Designing a minibinder against a VasD/TssJ family lipoprotein

The binder covers a mixed surface on the type VI secretion system VasD/TssJ family lipoprotein of Paludibacterium purpuratum, where an aromatic helical patch adjoins short stretches of strand and several loops. All structures and outcomes here come from prediction, and none has been measured.

Target sequence: MRACLRSFCLLFALAGCATPPPEPSVVRIAIQAGDALNPDSDGRPSPVEIWLYELKSKSHFEAVSFFELYTHPDNTLDNSVQAHTQLTVTPGERLVFNHPLTPGTHHLAVLVAFHDIEHSRWRALVDTEPGGAVSIKLDAQHIAMTGEHAQVEVGALSRLVAPIWQTFKPSAPPLPFD

Starting binder, 76 residues: SEEEIKEKVAKMNKKELQDFFMDQLHKILEREHEAKAKGDSEEAIAEQERLMKFRKFLIELYRERMKELKAEEAKQ

Folding the sequences together gives this model.
């Protein structure tokens, strides 16, 4: 009778389908504020409050007054808000950070509480997607936003537009909600 | 005092209310910025909490007065 059964492992453990953990969906945000930002009644540059909204729909954001949006954001935006962040930006400041995107976000909208709201361009909005970039420029009374899609290194044409990214420590965690 | 502010706001028209709101908002923002620059002392934290409460009071007062003003316009 044969007695020889040691040491042959017959089962190949197939390398299981280890699903990698999902990577956070992010957009890169760059903010540049001019030295003449938000002049007060004496003409001195001053800090300005900004609100950054992640939206599903842009229609209500573009249709309302500053005061309605600032004082009634939940009612005004009709539950389109996926998340929001408050920042204070000072004259001459430059910020660059990765911003996590909530699933279902299609737009990034910014409200700027300038001293002279009546004569300012106080809002802007861009379409956004994970892996994209957003550039925000603030001057005395104006906001400008541009959005860029993520570019993979491919061919020579990719060099026509090269945003300058400066790494900066994130300025604040998300504020607690009320 | 909050009662004095309520009395002043009750007499304001729409433009006066909006100008007052923006003036107060920027005063709050400057004081919040200054308090944050002083770090995490008990006085700085208490100032930030006081400013947050005043901001909420200001927003509610604006909402109430603007609602009255809109109702008055609708009757005319």

The binder's second helix runs from the target's F66, F67 and Y70 toward its E49 and P47, while the third helix lies against target T71 and H72. Each variant is built on, and compared with, the best design so far, called the template. Substitutions always refer to the binder.

1. With L29->Q and Y62->H, the binder is predicted to bind far worse. Q29 adds a hydrogen bond to target E49, and H62 keeps the tyrosine's contacts with target F67 and T71, but binder H26 loses its bond to the target's A113 backbone. These modest shifts do not readily explain so large a drop.

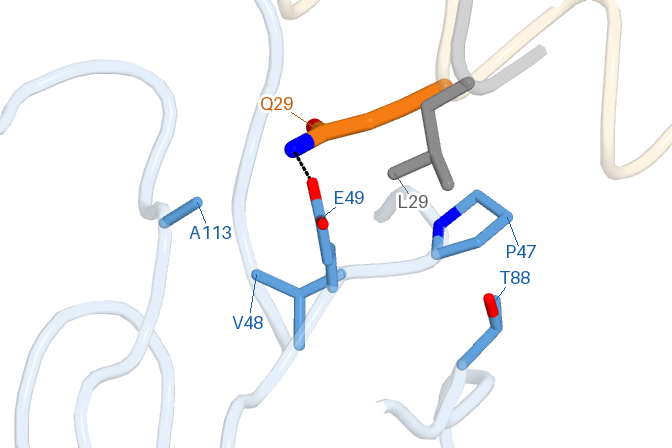
L29->Q near target P47, E49 and T88, with the old side chain gray, the new one orange and target residues blue. Here and below, any dashes link polar atoms that lie close in one sampled model; the text follows the consensus of the predictions, so the two can differ.

2. Computationally, the binder carrying Q18->W, M22->Y and H26->S compares very unfavorably with the template. No reliable placement emerges. The original residues meet target F66, F67, A113 and H115; two bulky rings may crowd this region, while serine may be too short to replace the histidine.

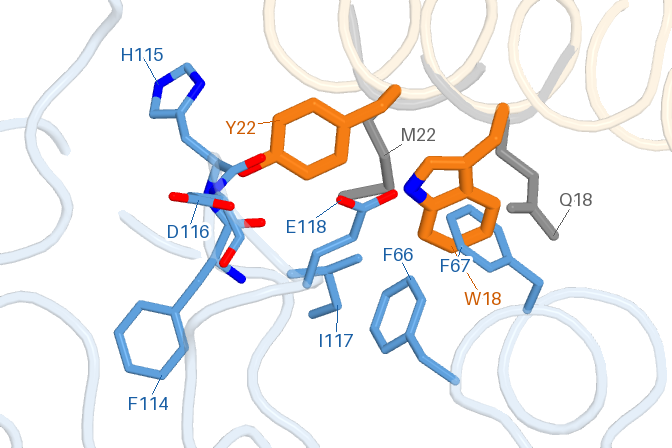
M22->Y and Q18->W laid onto the template's pose, near target F66, F67 and I117.

3. For the L25->M, R55->H variant, the modelled interface is weaker. Methionine rests on target Y70 as leucine does. H55 preserves the hydrogen bond to Y70 but loses the salt bridge to target E49, a plausible cost of a shorter, mostly uncharged side chain.

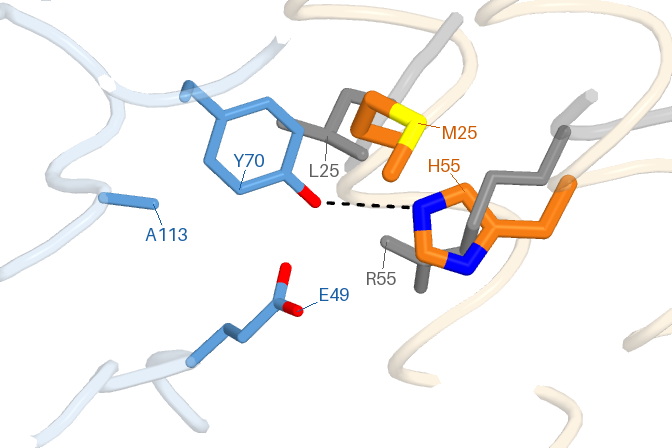
R55->H and L25->M beside target E49 and Y70.

4. The binder with M22->R and L25->R is a much weaker predicted candidate. Its position on the target becomes uncertain. Both original side chains lie against target aromatics, M22 on F66 and F67 and L25 on Y70, where burying two charges is probably costly.

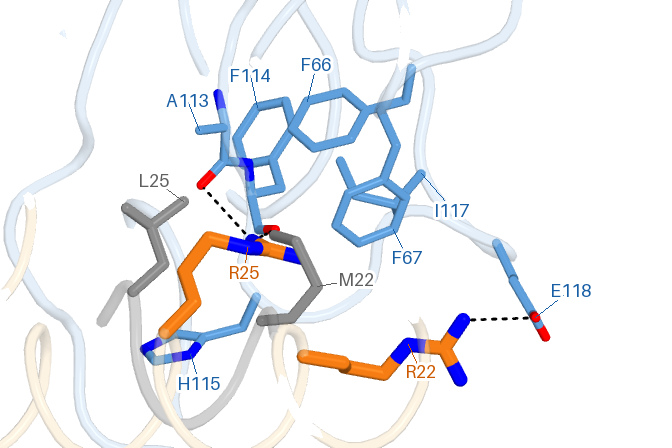
L25->R and M22->R near target F66, F67 and A113.

5. Together, Q18->L, L25->M and I59->V produce weaker predicted binding. M25 and V59 keep their target partners, Y70 and T71, but residue 18 moves from target F67 to I117 and E118. Binder M22 also leaves F67 and F21 leaves T71, suggesting a looser hold on the helical patch despite new hydrogen bonds to the loops.

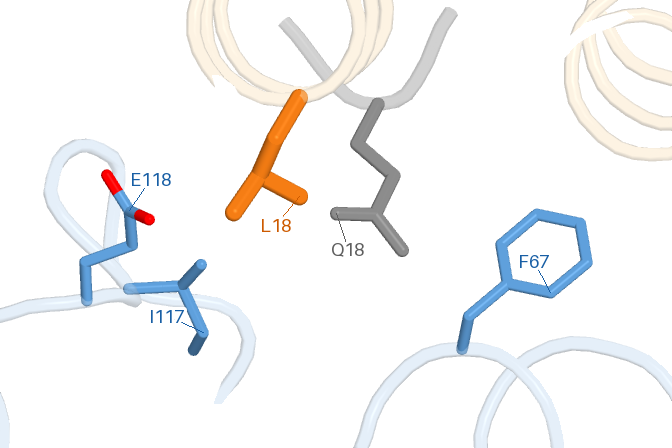
Q18->L among target F67, I117 and E118.

6. After R55->N, R63->I and K70->Y, computed affinity falls sharply. The complex has no dependable pose. The substitutions remove the side chains that form salt bridges to target E49 and E68 and a hydrogen bond to its T71 backbone; their separate costs are unknown.

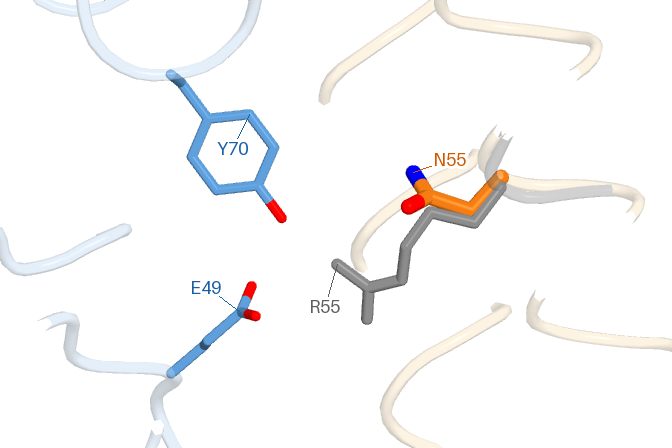
R55->N laid onto the template's pose, beside target E49 and Y70.

7. With L29->K and R55->F, the binder is expected to bind far worse. No convincing arrangement is found. Phenylalanine cannot maintain the salt bridge to target E49, and a lysine replacing the leucine that touches E49 apparently does not compensate.

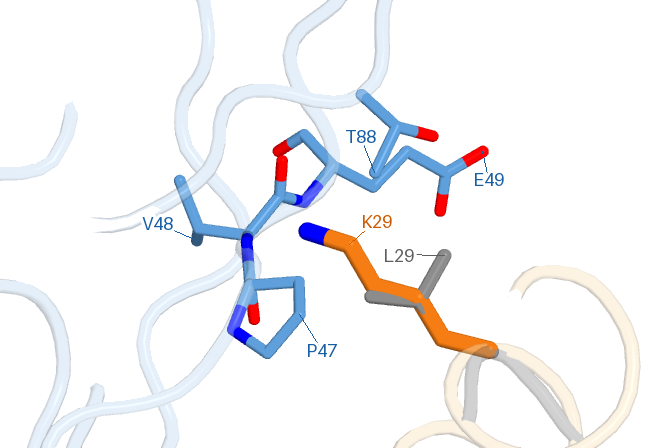
L29->K laid onto the template's pose, near target P47, V48 and E49.

8. Computationally, the binder carrying L29->T and R55->K compares favorably, and it becomes the template. The smaller threonine contacts target P47 and V48 as well as E49, while lysine keeps the E49 salt bridge without arginine's bond to target Y70. Binder H26 and E30 now hydrogen-bond to target S46, and H26 releases the A113 backbone. The helix may sit more snugly, though neither substitution is tested alone.

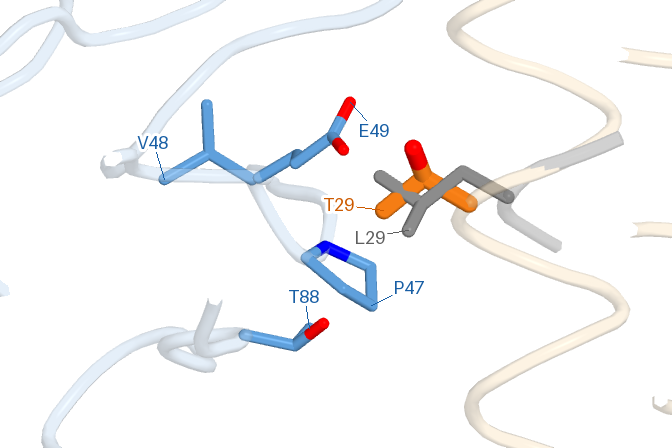
L29->T against target P47, V48 and E49.

9. For the F21->R, Y62->E variant, the modelled interface binds about as well, and the template stands. The binder, however, adopts a different pose. Both aromatics give up target F67 and T71; R21 instead forms a salt bridge with target E49, and E62 hydrogen-bonds to target Y70. The tie therefore says little about charges at these positions in the original pose.

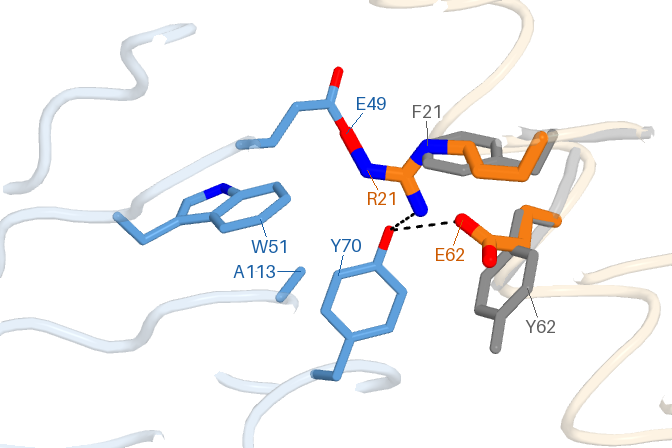
F21->R and Y62->E near target E49, W51 and Y70, with the old binder laid onto the new pose.

10. The binder with Q18->K, H26->N and E30->A is a stronger predicted candidate and becomes the template. K18 stays on target F67. N26 retains target N38 and H115 and trades S46 for a hydrogen bond to the A113 backbone. A30 only grazes target P47 and also forgoes S46, but it removes a negative charge near target D40. That relief and the backbone bond may outweigh these losses and that of binder K15's salt bridge to target E118.

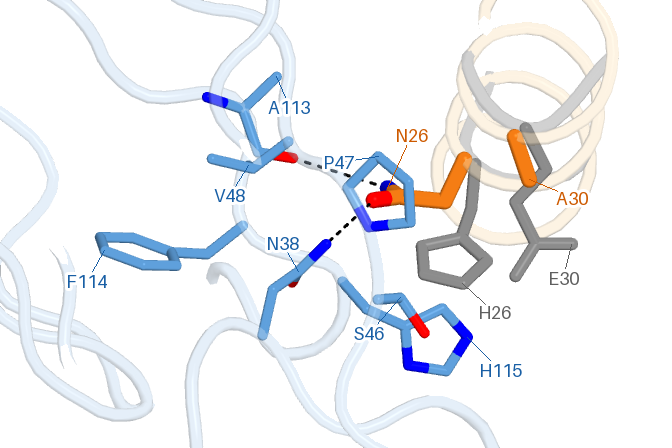
H26->N and E30->A near target N38, S46, P47 and A113.

11. The combination of L25->P, I59->F and Y62->W produces much weaker predicted binding. The binder finds no settled position. Proline is likely to distort the second helix above target Y70, and the larger rings may not fit where I59 and Y62 meet target F67, Y70 and T71.

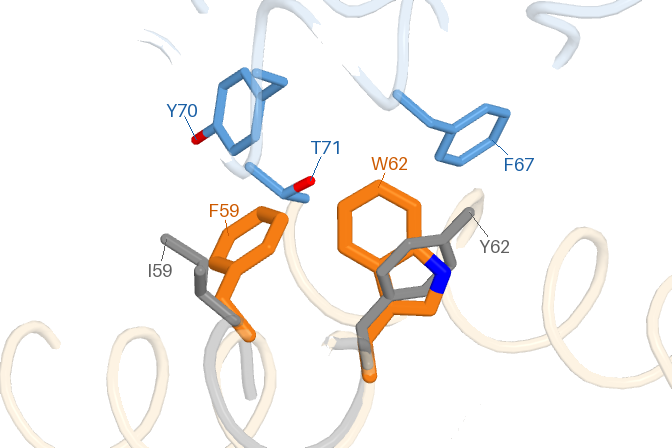
I59->F and Y62->W laid onto the template's pose, near target F67, Y70 and T71.

12. After K18->Q, N26->H and T29->F, computed affinity decreases. The first two restore starting residues: Q18 still touches target F67, but H26 lacks asparagine's bonds to target N38 and A113. F29 leaves target P47 for A113, which binder M22 no longer reaches, so the ring may be disturbing the fit.

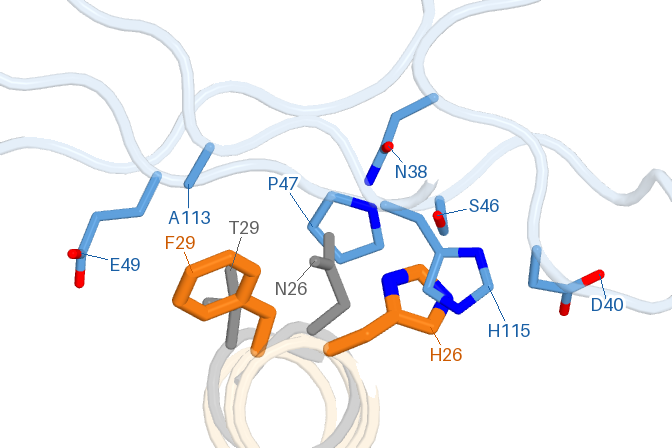
N26->H and T29->F near target N38, P47, E49 and A113.

13. With M22->W, H33->S and K55->H, the binder is predicted to bind far worse. Its placement cannot be trusted. Tryptophan may overfill the space M22 occupies among target F66, F67, A113 and I117. Serine offers less surface to target P47 and T90, and histidine is a poor salt-bridge partner for target E49.

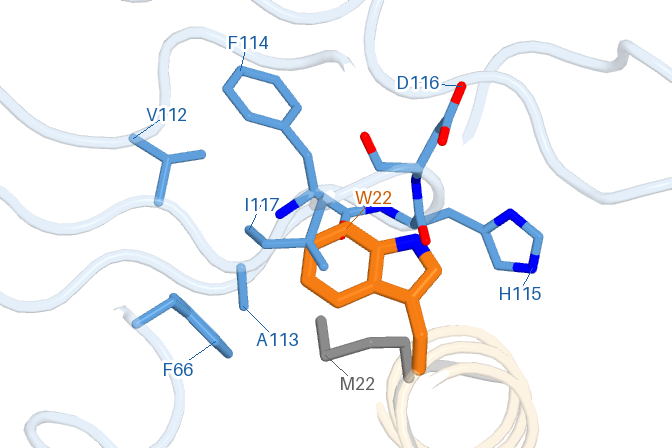
M22->W laid onto the template's pose, near target F66, A113 and I117.

14. Computationally, the binder carrying F21->T, L25->W and T29->I compares very unfavorably. No clear binding mode remains. The variant removes the ring that spans target F67, Y70 and T71 while adding bulk over Y70 and the P47 to E49 stretch, and any of these could spoil the fit.

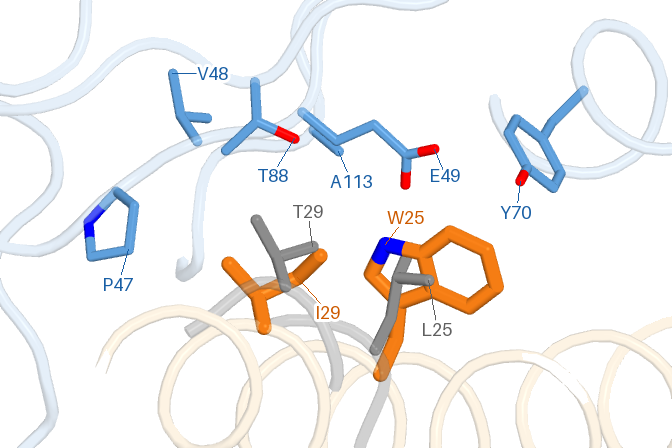
T29->I and L25->W near target P47, E49 and Y70.

15. For the N26->F, A30->R variant, the modelled interface binds no differently, and the template is retained. F26 lies against target N38, D40, S46 and H115, perhaps replacing asparagine's hydrogen bonds with broader packing. R30 makes no lasting contact with the target.

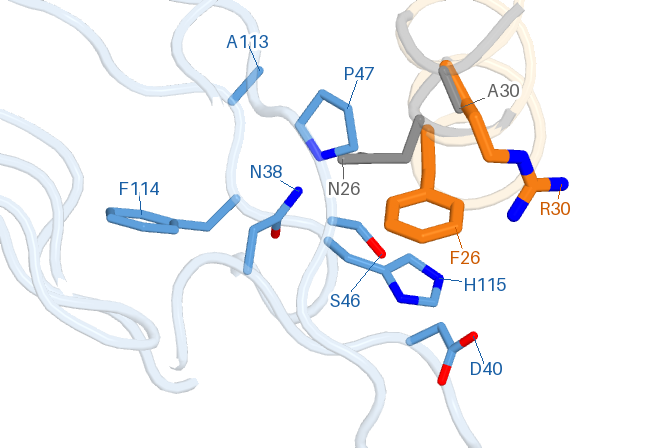
N26->F and A30->R near target N38, D40, S46 and H115.

16. The binder with L25->A and I59->R is a comparable predicted candidate, so neither substitution is kept. Alanine still reaches target Y70. R59 stays against target T71 and exchanges isoleucine's packing on Y70 for a hydrogen bond to its backbone, which could offset any packing lost at position 25.

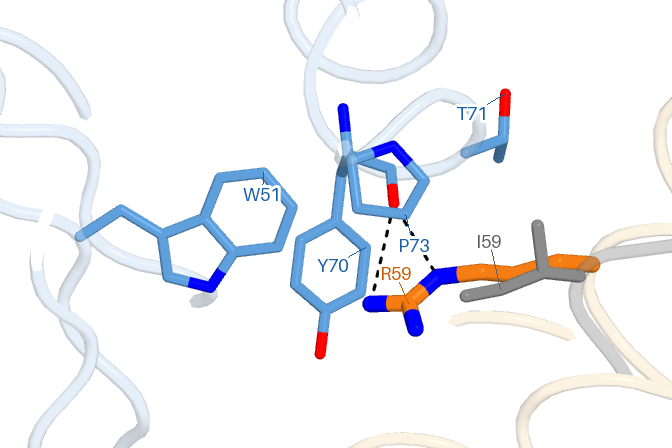
I59->R beside target Y70 and T71.

The best design overall is variant 10, which carries Q18->K, H26->N, L29->T, E30->A and R55->K. Its interface is modelled with confidence, and it is predicted to bind far better than the starting binder.

Final sequence: SEEEIKEKVAKMNKKELKDFFMDQLNKITAREHEAKAKGDSEEAIAEQERLMKFKKFLIELYRERMKELKAEEAKQ

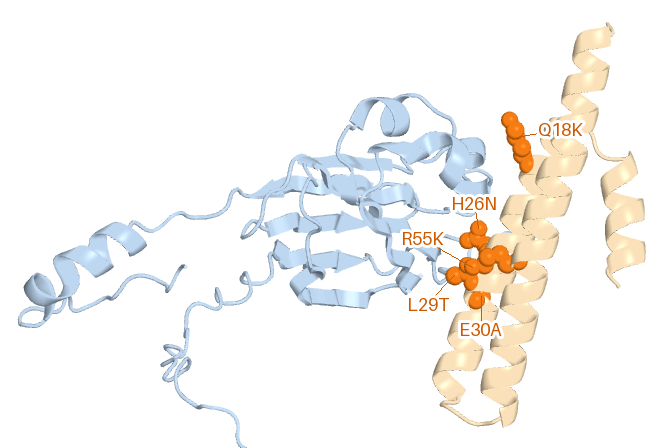
The final complex, with the target pale blue, the binder pale orange and side chains that differ from the start as orange spheres.

Because the substitutions come in groups, preferences at single positions are inferences. The predictions favor nonpolar cover for the target's F66, F67, Y70 and T71, supplied by binder F21, M22, L25, I59 and Y62, with K18 and R63 at the edges. Position 22 appears to need a flexible hydrophobic side chain, since every variant with an aromatic or arginine there fares far worse. Position 25 accepts leucine, or alanine alongside R59, whereas variants with longer side chains or proline lose ground.

Toward the strand and loops, the predictions favor lysine or arginine at binder position 55 to pair with target E49, a small residue such as threonine at 29, and H33 against target P47 and T90. Position 26 suits asparagine for hydrogen bonding, although phenylalanine is tolerated alongside R30, and position 30 seems better without a negative charge near target D40. The changes to avoid are crowding positions 22, 25 and 29, breaking the helix and giving up the salt bridge to E49.